Minibinder design against Listeria cytochrome P-450:NADPH-P-450 reductase

Target sequence: MLDWKGVVLREEALRRAMLASDVSSLDRLLADDFVFVDHFGRKVTKQDDLEAHRQKVFQLHQLDIVAQDKRVVGGNVVTVSEVVLAGVADGESFTDRLVYTRIWRKDAENGWQVTSGQCTRIQ

Starting binder sequence: MDEDEEEEEEFREMLRTRLEEAFAHFRRRLAEARGDPDAIAAVLEYFYRRLERLISAAFDFFFGPPQ

All structures and binding outcomes here are computational predictions, and none has been measured.

After E21K in the binder's first helix, how well does it bind?

Result: Probably less well than before. In the starting design, which remains the parent, E21 forms a salt bridge with target R15. Lysine would put a positive charge beside that arginine, so repulsion is a plausible cause, but the variant's pose is too uncertain to tell.

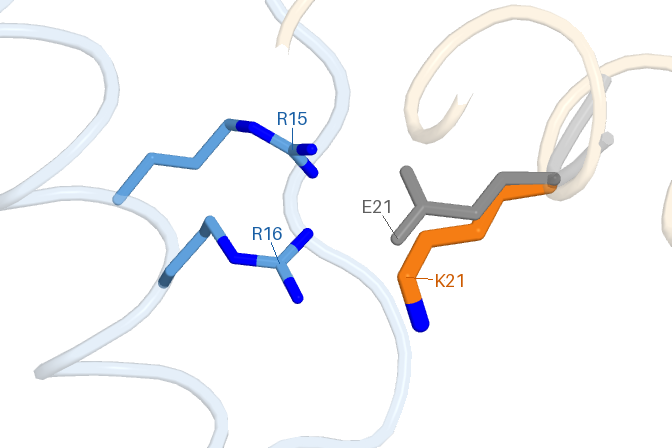
E21K near target R15 and R16, with the variant laid onto the parent's pose, the old side chain gray, the new one orange and target residues blue. Each close-up shows one of several predicted models, with close polar atoms joined by dashes; only those that persist from model to model count as bonds in the text.

Does R53Y, in the second helix, improve binding?

Result: Yes, an improvement is predicted. R53 hydrogen-bonds to the backbone of target V66 and lies against V66 and A67. Tyrosine gives up that bond but covers the strand from I65 to Q68, which may suit a broad ring better than a flexible, charged chain. Binder Y46 also gains contact with target V66 and V84, although the E21 salt bridge and a backbone hydrogen bond from binder F61 to target K5 drop out. This design becomes the parent.

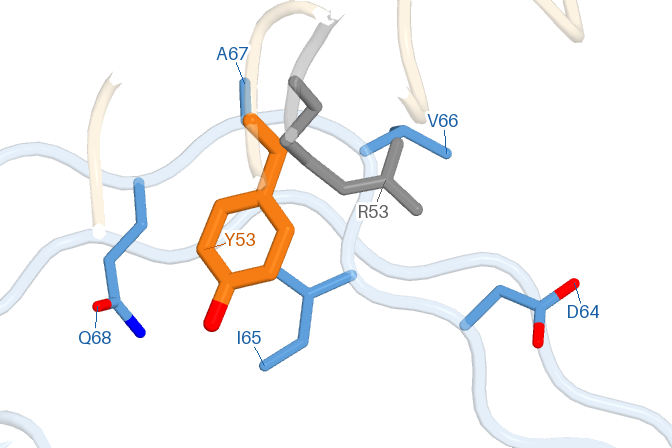
R53Y beside target D64 through Q68.

What is the expected affinity change for R50L, in the second helix?

Result: None to speak of. R50 touches target D64 and V66 and hydrogen-bonds to the backbone of I65, while leucine keeps only the D64 contact. Binder R18 gains a salt bridge with D64, which may compensate. The parent keeps R50.

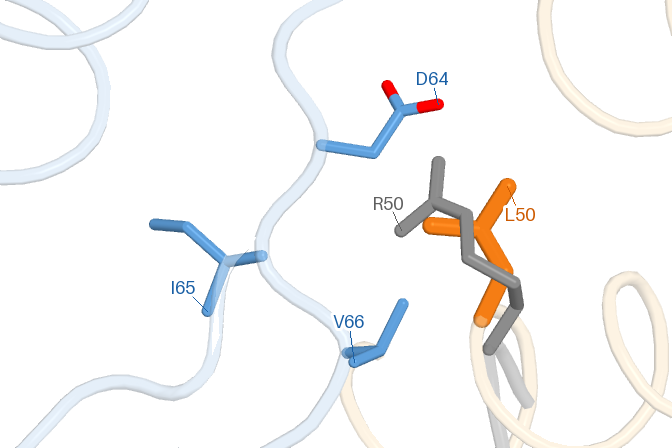
R50L beside target D64, I65 and V66.

Is binding lost with D60E, late in the second helix?

Result: No, it is predicted to strengthen. Both acids form a salt bridge with target K70, but glutamate also rests against target W4. Its extra methylene probably lets it reach the ring while keeping the charge pair. Elsewhere, binder E21 regains target R15 and binder H25 hydrogen-bonds to target Q62, while a few contacts with target I65 and V66 disappear. D60E is carried forward.

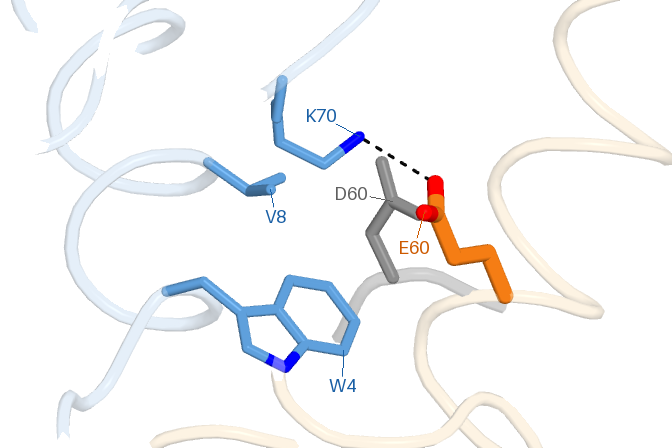
D60E with target W4, V8 and K70.

What impact does E7A/E21Q/Y46W have on binding strength?

Result: Predicted binding strength falls sharply. In the parent's first helix, E7 touches target L9 and E21 pairs with target R15. In the second, Y46 hydrogen-bonds to target D64 and fits against D64, V66 and V84. Glutamine lacks the charge for a salt bridge, and tryptophan is bulkier than tyrosine and has no hydroxyl. Either could matter, but the variant cannot be placed reliably and the substitutions come together, so the cause is unresolved. The parent stands.

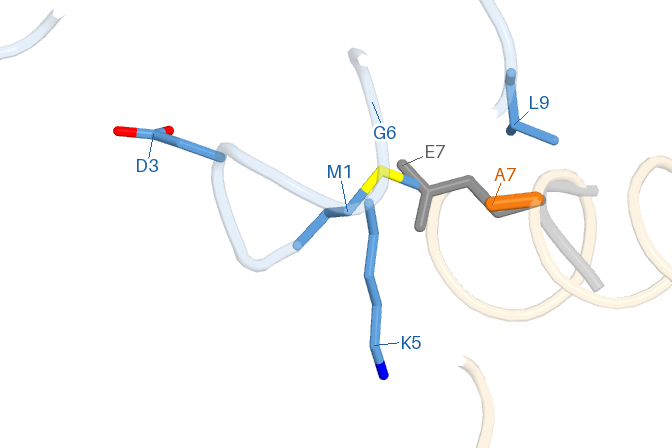
E7A near target M1, D3, K5, G6 and L9.

How does E7Q/E10L/R49E, spanning both helices, alter the interaction?

Result: The modelled interaction is enhanced. Q7 replaces a negative charge near target D3 with a hydrogen bond to it, and still touches target L9. L10 meets L9 as E10 did, but with a nonpolar side chain. R49 pairs with target E82 while sitting near the like-charged R97; E49 reverses this, pairing with R97 near the like-charged E82, and also touches V66. Less repulsion at D3 and more nonpolar contact may help, but no single substitution can be credited. All three enter the parent.

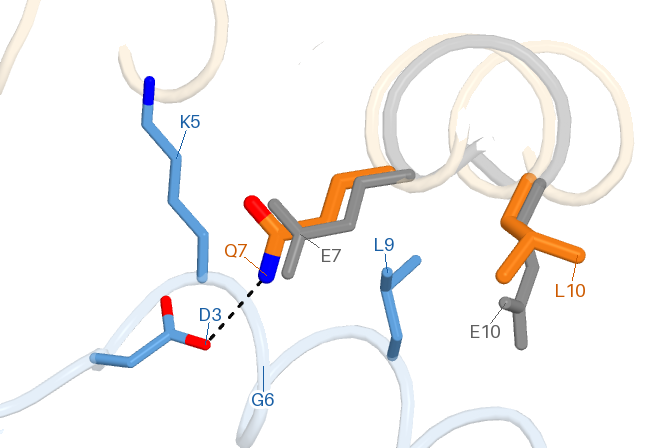
E7Q and E10L with target D3, K5, G6 and L9.

After Q7A, how well does the binder hold the target?

Result: Probably about as well as before. Alanine loses the hydrogen bond to target D3 and the contact with L9, and touches target M1 instead. The glutamine's contacts therefore seem dispensable, though the parent retains Q7.

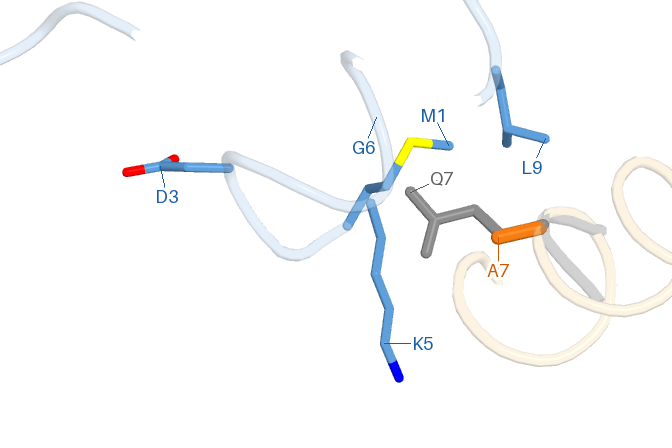
Q7A with target M1, D3, K5, G6 and L9.

Is G64V, in the binder's C-terminal loop, an improvement?

Result: No; predicted binding is neither better nor worse. Glycine has no lasting contact with the target, and valine only grazes target W4 and K5, apparently too lightly to matter. The substitution is not kept.

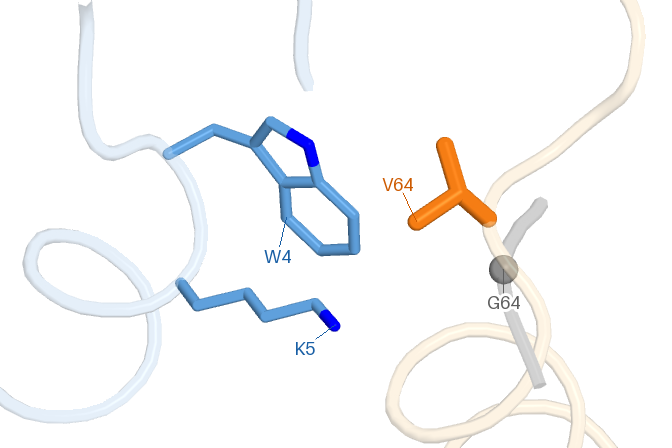
G64V near target W4 and K5.

What affinity change is expected for Q7L/R50L/F62L?

Result: A decrease. L7 still touches target L9 but cannot hydrogen-bond to D3. L50 lies against target D64 and V66 without the salt bridge that R50 makes to D64 in this parent. Neither F62 nor L62, in the second helix, engages the target steadily. Binder R18 also loses its salt bridge to target E12, and binder H25 its bond to Q62. Since Q7A and R50L were each tolerated alone, the decline may reflect accumulated polar losses or an effect of F62L on the binder's fold. The parent is unchanged.

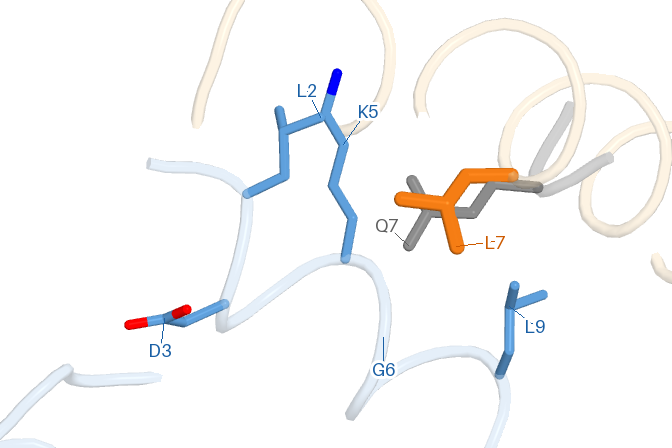
Q7L with target L2, D3, K5, G6 and L9.

Is binding lost with M14H/E49S/E60K?

Result: Yes, predicted binding declines. In the first helix, H14 keeps methionine's contact with target E12 and adds a hydrogen bond to R16. However, S49 loses target V66 and the R97 salt bridge, while K60 loses the K70 salt bridge and only brushes W4. Binder Y46 also stops nestling against target D64, V66 and V84. These losses plausibly outweigh the new bond, though their shares are unknown. None of the substitutions is kept.

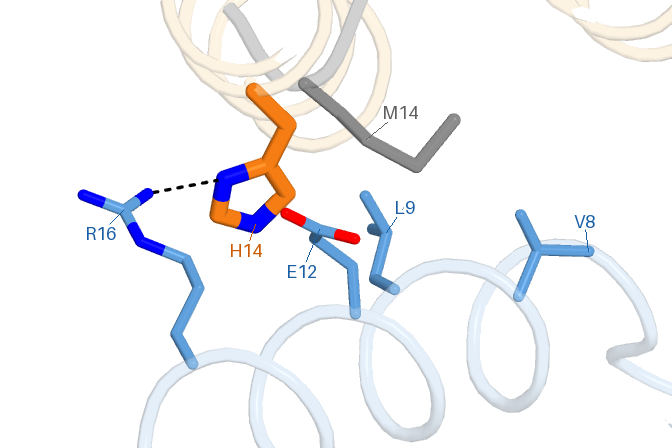
M14H with target V8, L9, E12 and R16.

What is the impact of E21W/E49D/R50Q on binding strength?

Result: Binding strength is predicted to decrease. W21 trades the salt bridge with target R15 for contact with Q62 and D64. D49 keeps its charge but, perhaps because it is shorter, no longer pairs with target R97 and scarcely reaches V66. Q50 still touches target D64, exchanging its salt bridge for a hydrogen bond to the I65 backbone. The new contacts apparently fail to replace the charge pairs, and the parent stays.

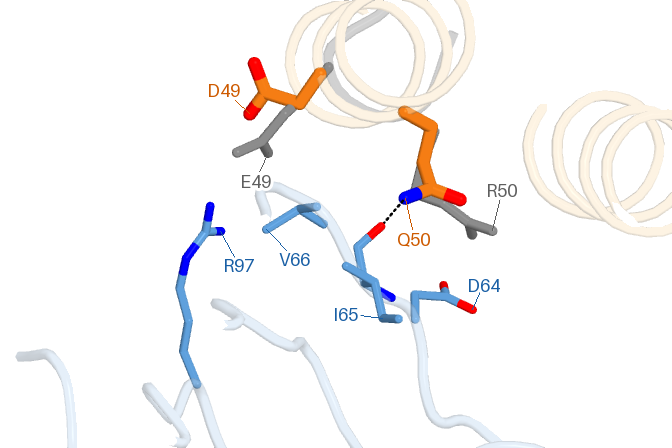
R50Q and E49D with target D64, I65, V66 and R97.

How does P66G, in the binder's C-terminal loop, alter the interaction?

Result: It leaves the predicted interaction essentially unaltered. Neither proline nor glycine holds a consistent contact with the target, so the added flexibility probably has little bearing on the interface. The parent keeps P66.

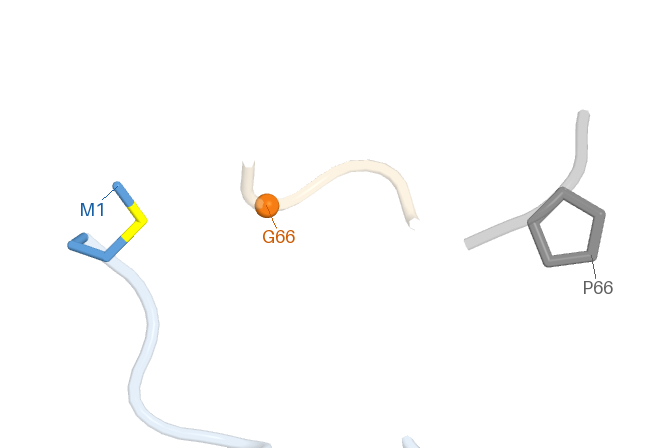
P66G near target M1, with the old binder laid onto the new pose.

After Q67N, at the binder's last residue, how well does it bind?

Result: Probably much as before. The amide side chain becomes shorter, but neither version makes a stable contact with the target. The parent keeps Q67.

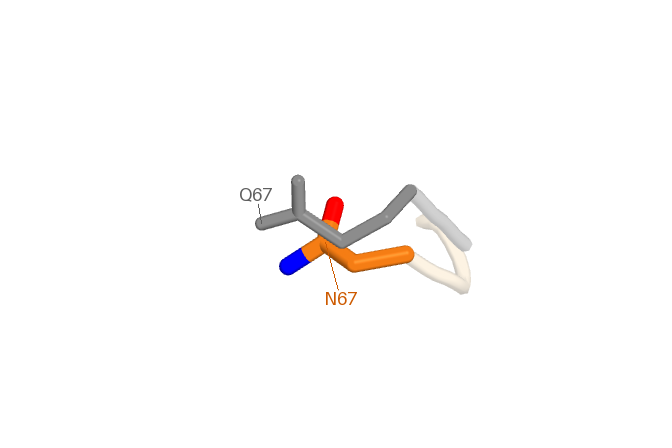
Q67N, with no target residue close enough to be drawn.

Does Y46N, in the second helix, improve binding?

Result: No, a large regression is predicted. Y46 hydrogen-bonds to target D64 while covering D64, V66 and V84. Asparagine can also form hydrogen bonds, but makes no lasting contact here, probably because it is too short to span this patch. Y46 stays.

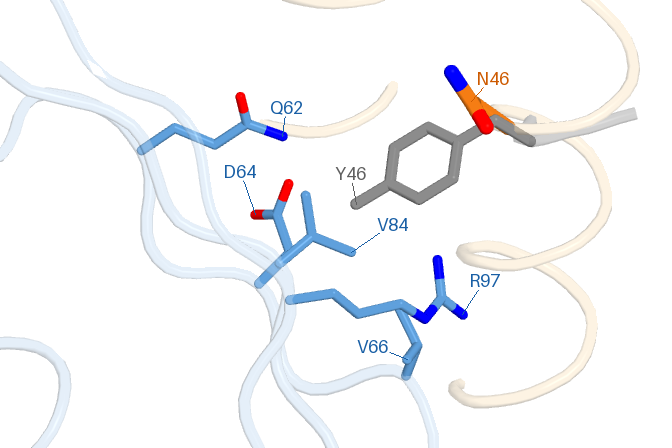
Y46N with target Q62, D64, V66, V84 and R97.

What is the expected affinity change for Y46R?

Result: A large decrease. Arginine reaches target V84 but loses D64 and V66, and brings a positive charge close to target R97. Taken with Y46N, this suggests that length or polarity alone is insufficient, and that the site favors tyrosine's flat ring and hydroxyl. The parent again keeps Y46.

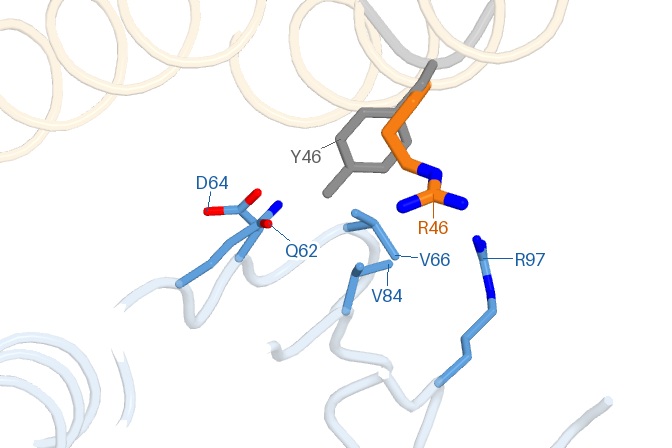
Y46R with target Q62, D64, V66, V84 and R97.

Is binding lost with R50H?

Result: No, it is predicted to be preserved. Histidine gives up the salt bridge with target D64 but lies against D64 and V66. As with R50L, this suggests the position does not need arginine. With no gain, R50 remains.

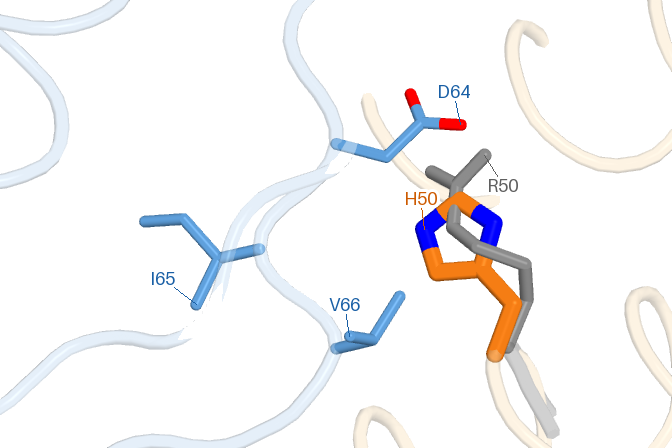
R50H beside target D64, I65 and V66.

What impact does E21Q/E49L/F61L have on binding strength?

Result: Predicted binding strength drops steeply. Q21 loses the salt bridge to target R15 and only skims that residue. L49 keeps target V66 but cannot pair with R97. Late in the second helix, L61 retains a backbone hydrogen bond to target K5, present again in this parent, but loses phenylalanine's snug contact with that residue. The lost charge pairs and ring may all contribute; this design cannot separate them. The parent stands.

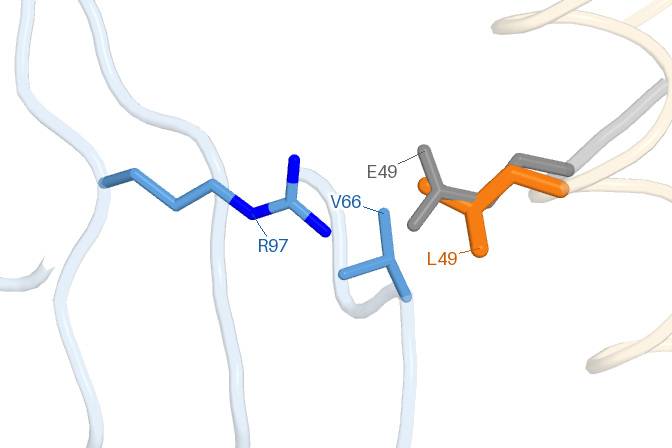
E49L with target V66 and R97.

How does M14I, in the first helix, alter the interaction?

Result: The modelled interaction is about the same. Isoleucine keeps methionine's contact with target E12 and adds L9, while binder F61 gains target V8. Either nonpolar side chain seems adequate, and the extra contacts bring no clear benefit. M14 stays.

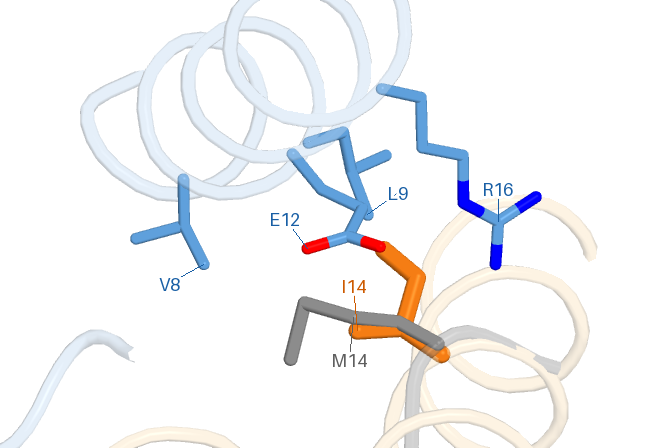
M14I with target V8, L9, E12 and R16.

The best design overall is E7Q/E10L/R49E/R53Y/D60E. It is predicted to bind far better than the starting binder, with a confidently modelled interface.

Final binder sequence: MDEDEEQEELFREMLRTRLEEAFAHFRRRLAEARGDPDAIAAVLEYFYERLEYLISAAFEFFFGPPQ

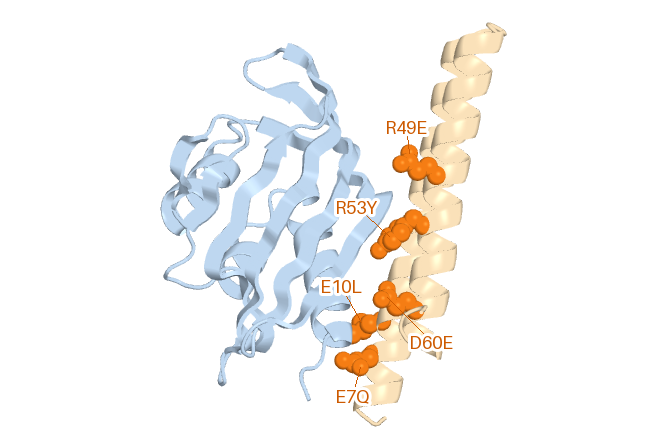
The final complex, with the target pale blue, the binder pale orange and the side chains that differ from the start as orange spheres.

The predictions favor a binder with two tyrosines over the target's strands: Y46 against D64, V66 and V84, and Y53 along I65 to Q68. They also favor glutamates at binder positions 21, 49 and 60, facing target R15, R97 and K70. Glutamate does better than aspartate at 60, where it also reaches target W4; the evidence for 49 comes only from combined substitutions. Against the target's helix, the best design places L10 and F11 on L9, M14 and R18 on E12, and F61 on K5, though most of these are not tested singly.

Binder positions 7, 14 and 50 and the C-terminal loop tolerate the single substitutions tried, without predicted gain. The predictions argue against a small or positively charged residue at 46, a lysine facing target R15, and giving up several salt bridges at once.